Engineer: The target is a DUF6547 family protein from Clostridium, and the sequence may be one domain of it: MEKGLLYYKEFIDKLVDMSKSCTDANNIKNGSYPKVAVYQNMNAILEKLSQEERQVLSDSIQSCYSSAVFDVLSYLEWLSCCRNMQISIDGEILSSSTFEGFSDDFIGRSNDWEWPK
The starting binder is a 75-residue minibinder: MREEIVERFSPEVTEPMTVLKVAQRLLRMGLISKDVKRDILEYAGPEGAGKAVTFEDFLELLDEVEERRRAREAA
How does it sit?

Analyst: Two binder helices and a loop lie on the target. In helix 2, Leu20 packs on the target's Ser74 and Glu77, Lys21 on Asp104, and Gln24 reaches Phe99 and Glu100, while Arg25 and Arg28 form salt bridges with Glu100. In helix 3, Leu41 meets Trp78 and Cys81, and Glu42 pairs with Arg83. In the loop after it, Pro46 packs on Tyr75 and Trp78. Structures and binding effects alike come from computer modelling of the interface, not from measurement.

Engineer: The first candidate combines lysine 21 to arginine, arginine 25 to lysine and arginine 28 to tyrosine. Lys21 packs on the target's Asp104; both arginines are salt-bridged to Glu100. Verdict on these substitutions?

Analyst: Predicted detrimental, so the parent sequence stays. Arg21 still packs on Asp104, but Lys25 and Tyr28 make no steady contact, and Gln24 loses its hydrogen bond to the Phe99 backbone. A likely factor is the lost charge pairing with Glu100; tyrosine carries no positive charge.

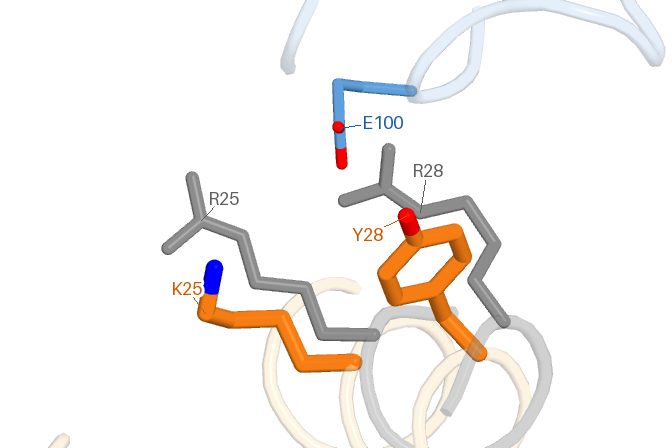
Close-up of arginine 28 to tyrosine and arginine 25 to lysine, with old side chains gray, new ones orange and the target's Glu100 blue. Each close-up shows one of several predicted models, with close polar atoms joined by dashes; the text counts only contacts that most of the models share.

Engineer: Next, arginine 28 to asparagine, lysine 37 to leucine and arginine 38 to methionine. Arg28 holds Glu100; Lys37 and Arg38 only graze the target's Cys81, and Arg38 also Cys82. For my report I need a short answer: what is the expected effect on binding?

Analyst: Expected to diminish binding, by a large margin; the parent sequence is kept. The model no longer places this candidate reliably, so there are no new contacts to read. All three substitutions remove positive charge, which may matter beside Glu100, but their effects can't be separated.

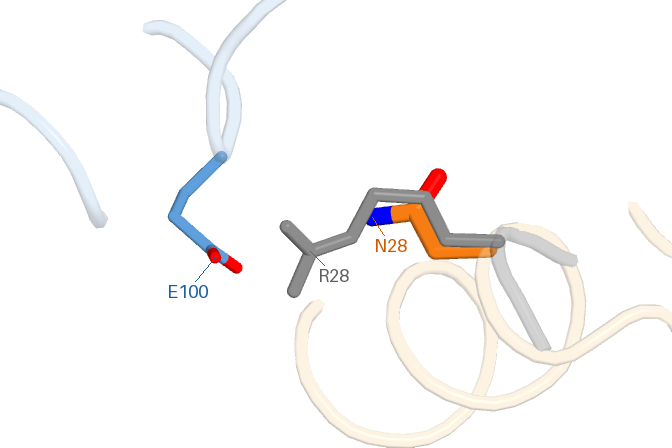
Close-up of arginine 28 to asparagine, laid onto the earlier design's pose, with the target's Glu100.

Engineer: Now a single substitution, glutamine 24 to asparagine. Gln24 hydrogen-bonds to the backbone of the target's Phe99 and packs on Glu100. Does it leave the binding affinity intact?

Analyst: No, predicted affinity actually increases, and this becomes the new parent sequence. Asn24 hydrogen-bonds to Glu77 and to the backbone of Glu100. The shorter amide probably suits this spot better, since it finds two polar partners.

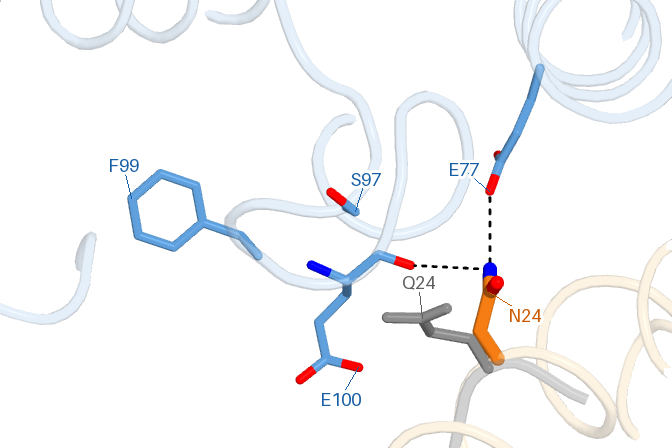
Close-up of glutamine 24 to asparagine, with the target's Glu77, Ser97, Phe99 and Glu100.

Engineer: On that parent sequence, take arginine 28 to valine, glutamate 42 to lysine and alanine 49 to proline. Arg28 binds Glu100 and the Phe99 backbone, Glu42 packs on Cys82 and pairs with Arg83, and Ala49 packs on Trp78. Does this do anything to binding at all?

Analyst: Yes, it is predicted to weaken it severely, and the parent sequence stands. No dependable placement remains. Valine cannot pair with Glu100, and Lys42 would face Arg83 with like charge; either could contribute, as could the proline.

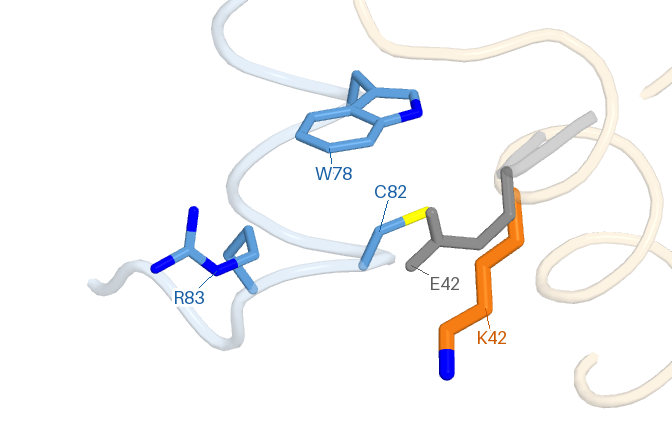
Close-up of glutamate 42 to lysine, with the target's Trp78, Cys82 and Arg83.

Engineer: If we make arginine 38 to lysine, glutamate 42 to arginine and proline 46 to alanine, do we lose affinity? Arg38 brushes Cys81 and Cys82, Glu42 pairs with Arg83, and Pro46 packs on Tyr75 and Trp78.

Analyst: Yes, predicted affinity falls, and the parent sequence is unchanged. Lys38 packs on Cys81, and Ala46 keeps both of proline's contacts. Arg42 still packs on Cys82 and hydrogen-bonds to its backbone, but the salt bridge is gone. Placing positive charge near Arg83 is the likeliest problem, though the three changes came together.

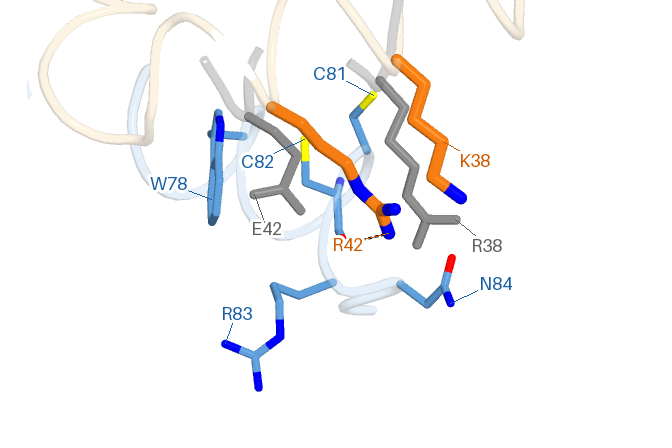
Close-up of glutamate 42 to arginine and arginine 38 to lysine, with the target's Trp78, Cys81, Cys82, Arg83 and Asn84.

Engineer: Verdict on leucine 20 to arginine, arginine 38 to alanine and alanine 49 to isoleucine? Leu20 packs on Ser74 and Glu77, Arg38 skims Cys81 and Cys82, and Ala49 packs on Trp78.

Analyst: Predicted strongly detrimental; the parent sequence remains. The modelled complex loses its defined arrangement, so the contacts don't say which substitution is to blame. Bulk is one suspect, because residues 20 and 49 both become larger where they met the target.

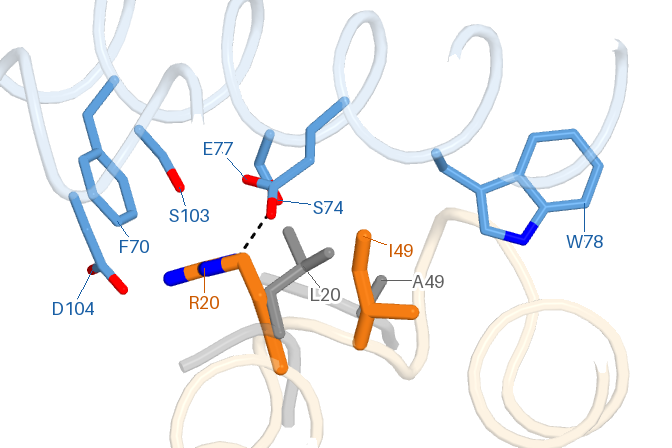
Close-up of leucine 20 to arginine and alanine 49 to isoleucine, with the target's Phe70, Ser74, Glu77, Trp78, Ser103 and Asp104.

Engineer: Next, leucine 41 to tyrosine alone. Leu41 packs on Cys81, and its backbone hydrogen-bonds to Trp78. What is the expected effect on binding?

Analyst: Expected to diminish binding, so the parent sequence holds. Yet Tyr41 keeps the backbone bond, gains a hydrogen bond to Glu77 and packs on Glu77, Trp78, Cys81 and Cys82. The contacts don't explain the loss; the larger ring may fit poorly among its present neighbours.

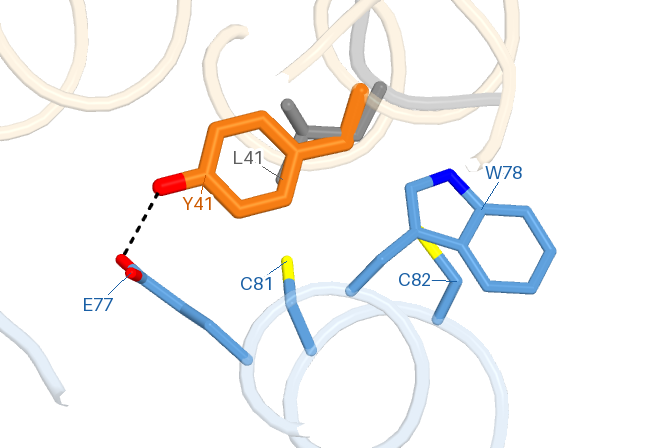
Close-up of leucine 41 to tyrosine, with the target's Glu77, Trp78, Cys81 and Cys82.

Engineer: The same leucine 41 to tyrosine now comes with leucine 20 to glutamine and glycine 50 to asparagine. Leu20 packs on Ser74 and Glu77, while Gly50 just brushes Phe70 and Ser74. Is affinity left intact?

Analyst: No, it is predicted to increase, and this is the new parent sequence. Gln20 hydrogen-bonds to Ser74's side chain and backbone, Asn50 hydrogen-bonds to Asp71 and Ser74, and Tyr41 keeps its bond to Glu77. Polar side chains seem to suit this polar patch, and tyrosine appears to depend on its surroundings.

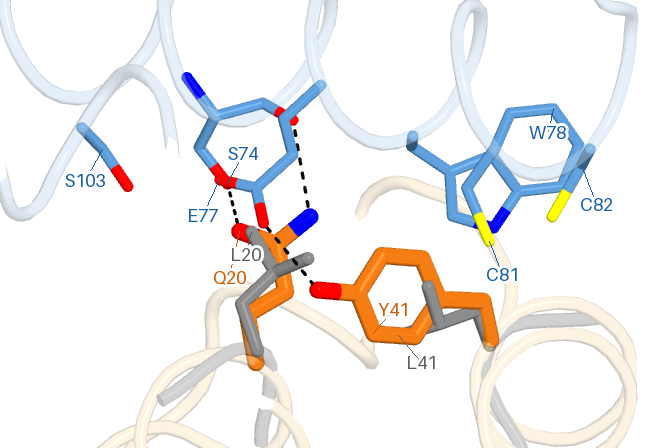
Close-up of leucine 41 to tyrosine and leucine 20 to glutamine, with the target's Ser74, Glu77, Trp78, Cys81, Cys82 and Ser103.

Engineer: Does serine 10 to alanine, with alanine 49 to glycine and asparagine 50 to glycine, do anything to binding at all? Ser10 touches nothing steadily, Ala49 grazes Trp78, and Asn50 bonds to Asp71 and Ser74.

Analyst: Yes, it is predicted to weaken it, and the parent sequence stays. Gly50 keeps only a backbone hydrogen bond to Ser74. Losing asparagine's polar side chain is a plausible cause, even though Lys37 gains a salt bridge with Glu77.

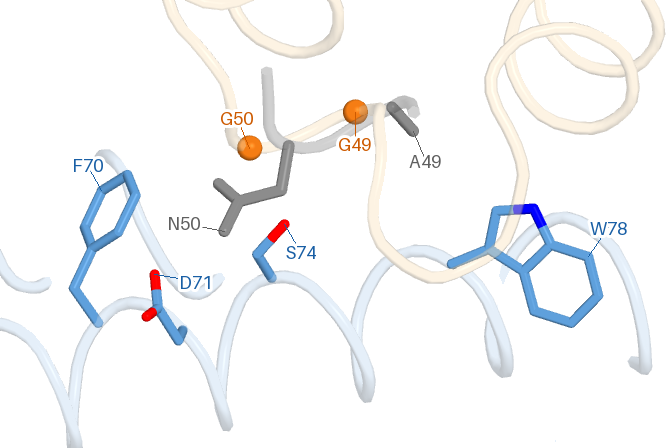
Close-up of asparagine 50 to glycine and alanine 49 to glycine, with the target's Phe70, Asp71, Ser74 and Trp78.

Engineer: If we make valine 13 to methionine, arginine 25 to lysine and arginine 28 to lysine, do we lose affinity? Val13 has no steady contact, Arg25 now barely meets Glu100, and Arg28 is salt-bridged to it.

Analyst: No, we are predicted to gain it, and this candidate becomes the parent sequence. Lys28 preserves the salt bridge, while Met13 and Lys25 touch nothing steadily. The contacts don't explain the gain, but they show that lysine can supply the charge Glu100 pairs with.

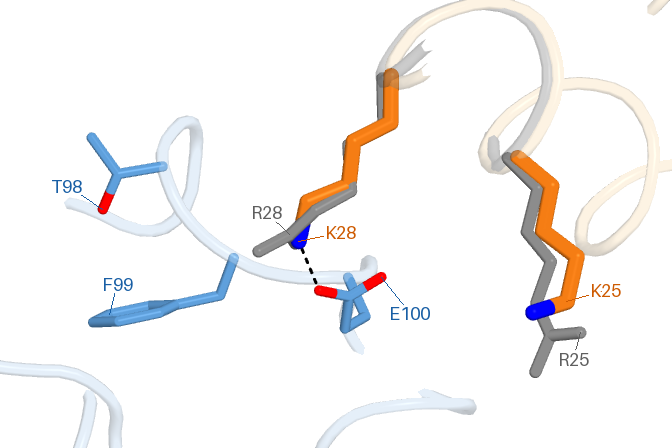
Close-up of arginine 28 to lysine and arginine 25 to lysine, with the target's Thr98, Phe99 and Glu100.

Engineer: Verdict on asparagine 24 to serine, lysine 28 to glutamate and lysine 37 to glycine? Asn24 bonds to Glu77 and the Glu100 backbone, Lys28 pairs with Glu100, and Lys37 packs on Cys81.

Analyst: Predicted heavily detrimental; the parent sequence is retained. The binder no longer settles in a trustworthy position. Glu28 would set negative charge against Glu100, a probable contributor, though the other two substitutions may share the blame.

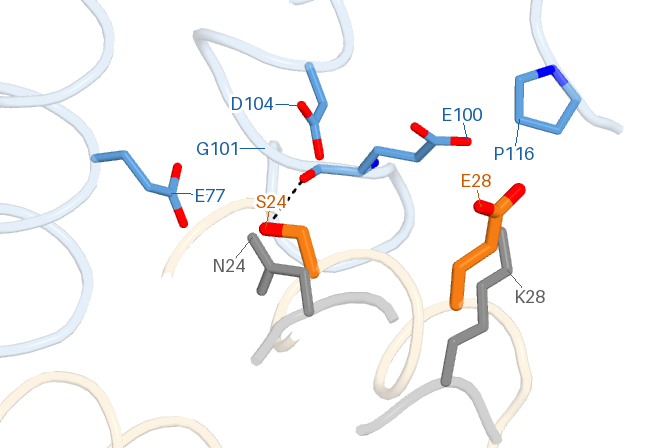
Close-up of asparagine 24 to serine and lysine 28 to glutamate, with the target's Glu77, Glu100, Gly101, Asp104 and Pro116.

Engineer: Then lysine 37 to phenylalanine, tyrosine 41 to methionine and glutamate 42 to methionine. Lys37 packs on Cys81, Tyr41 bonds to Glu77 and packs on Trp78, Cys81 and Cys82, and Glu42 pairs with Arg83. What is the expected effect?

Analyst: Expected to diminish binding greatly, leaving the parent sequence in place. Phe37 and both methionines still pack on the target, but Met41 loses the bond to Glu77 and Met42 the salt bridge. Greasy contact probably doesn't repay those polar losses.

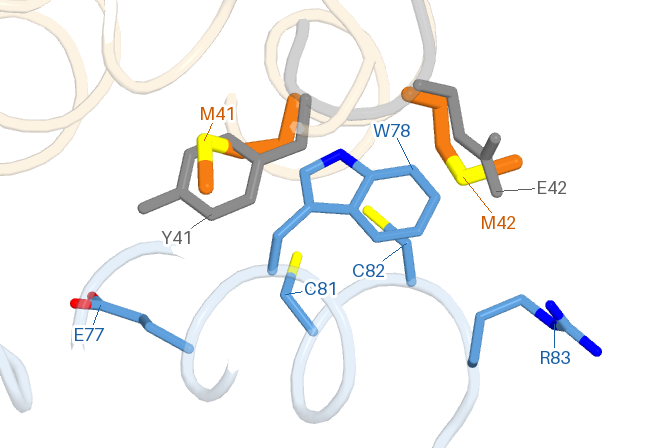
Close-up of tyrosine 41 to methionine and glutamate 42 to methionine, with the target's Glu77, Trp78, Cys81, Cys82 and Arg83.

Engineer: Does glycine 45 to phenylalanine, on its own, leave affinity intact? Gly45 hardly meets Trp78.

Analyst: No, predicted affinity drops sharply, and the parent sequence stays. Phe45 packs on Tyr75 and Trp78, so added aromatic contact isn't enough. The loop may have little room for such a bulky side chain.

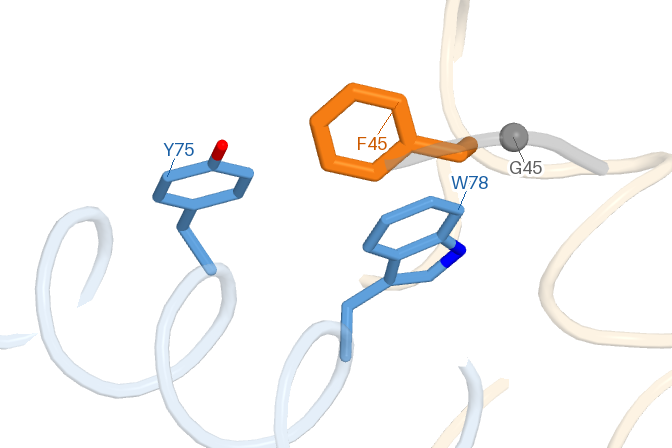
Close-up of glycine 45 to phenylalanine, with the target's Tyr75 and Trp78.

Engineer: Does lysine 28 to arginine, with tyrosine 41 to leucine and asparagine 50 to glycine, do anything to binding? Lys28 pairs with Glu100, Tyr41 bonds to Glu77, and Asn50 bonds to Asp71 and Ser74.

Analyst: Yes, it is predicted to weaken it; the parent sequence is kept. Arg28 retains its salt bridge, but Leu41 and Gly50 lose those side-chain hydrogen bonds. That polar loss is the likelier reason, without separating the two positions.

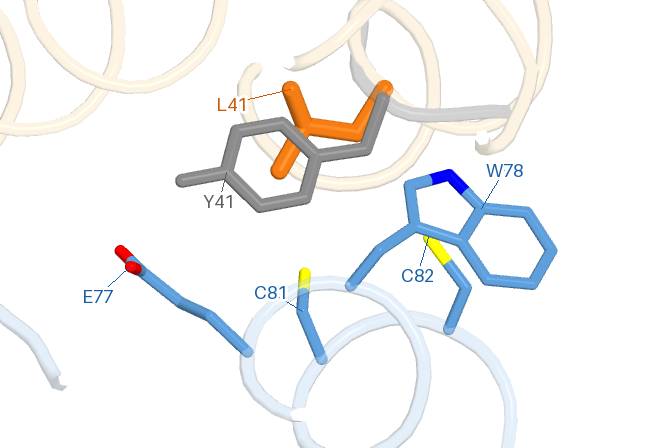
Close-up of tyrosine 41 to leucine, with the target's Glu77, Trp78, Cys81 and Cys82.

Engineer: If we make glutamine 20 to leucine, serine 33 to aspartate and asparagine 50 to glycine, do we lose affinity? Gln20 bonds to Ser74, Ser33 has no steady contact, and Asn50 bonds to Asp71 and Ser74.

Analyst: Yes, predicted affinity falls far, and the parent sequence survives. Leu20 packs on Ser74 and Glu77, Gly50 only skims Phe70 and Ser74, and Asp33 touches nothing steadily. Lost hydrogen bonding around Ser74 is a reasonable explanation.

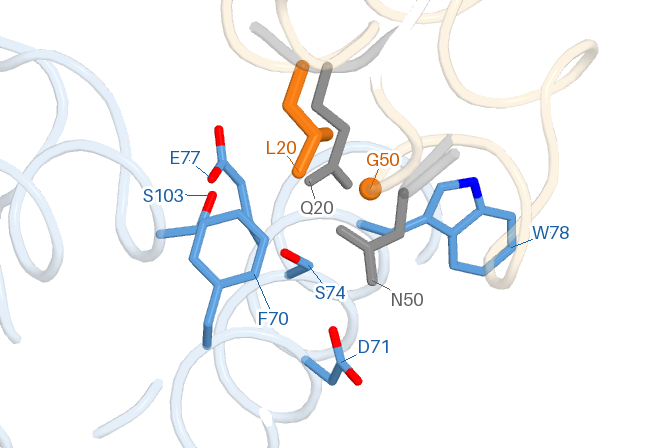
Close-up of glutamine 20 to leucine and asparagine 50 to glycine, with the target's Phe70, Asp71, Ser74, Glu77, Trp78 and Ser103.

Engineer: Verdict on glutamine 20 to leucine, asparagine 24 to glutamine and tyrosine 41 to leucine? Gln20 bonds to Ser74, Asn24 to Glu77 and the Glu100 backbone, and Tyr41 to Glu77.

Analyst: Predicted detrimental, and the parent sequence stands. Leu20 packs on Glu77, Gln24 returns to the Phe99 backbone, and Leu41 packs on Cys81. Fewer polar links to Ser74 and Glu77 probably matter, though all three positions changed at once.

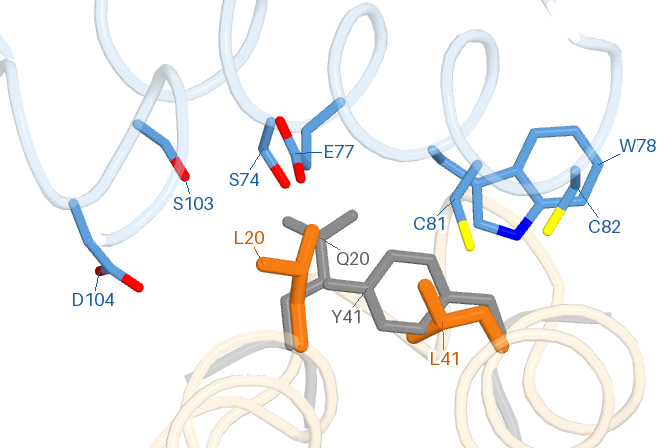
Close-up of tyrosine 41 to leucine and glutamine 20 to leucine, with the target's Ser74, Glu77, Trp78, Cys81, Cys82, Ser103 and Asp104.

Engineer: Which sequence is best overall?

Analyst: The one carrying Met13, Gln20, Asn24, Lys25, Lys28, Tyr41 and Asn50, predicted to bind far better than the starting design: MREEIVERFSPEMTEPMTVQKVANKLLKMGLISKDVKRDIYEYAGPEGANKAVTFEDFLELLDEVEERRRAREAA

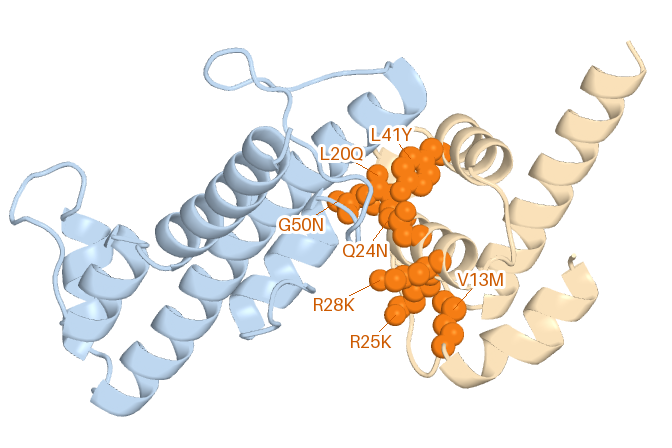
The whole final complex, with the target pale blue, the binder pale orange and the side chains that differ from the start shown as orange spheres.

Engineer: So what does this target want from a binder?

Analyst: The predictions favor polar side chains facing Ser74, Asp71 and Glu77. Asparagine at 24 is the clearest case, since it was tested alone. Glutamine at 20 and asparagine at 50 fit the same pattern, but only in combinations. Tyrosine at 41 is favored only alongside those two; alone, in the earlier background, it is predicted to hurt.

Position 28 wants a positive charge for Glu100. Lysine and arginine both make that salt bridge, while every candidate with a neutral or acidic residue there does worse. Position 42 is best left as glutamate opposite Arg83: lysine, arginine and methionine all appear in weaker candidates, though never alone.

Keep glycine at 45, where phenylalanine alone is predicted to be very costly. Be cautious at 37 and 49 too, where every replacement tried sits in a losing combination. More contact is not automatically better here; charge match, polar partners and fit appear to count for more.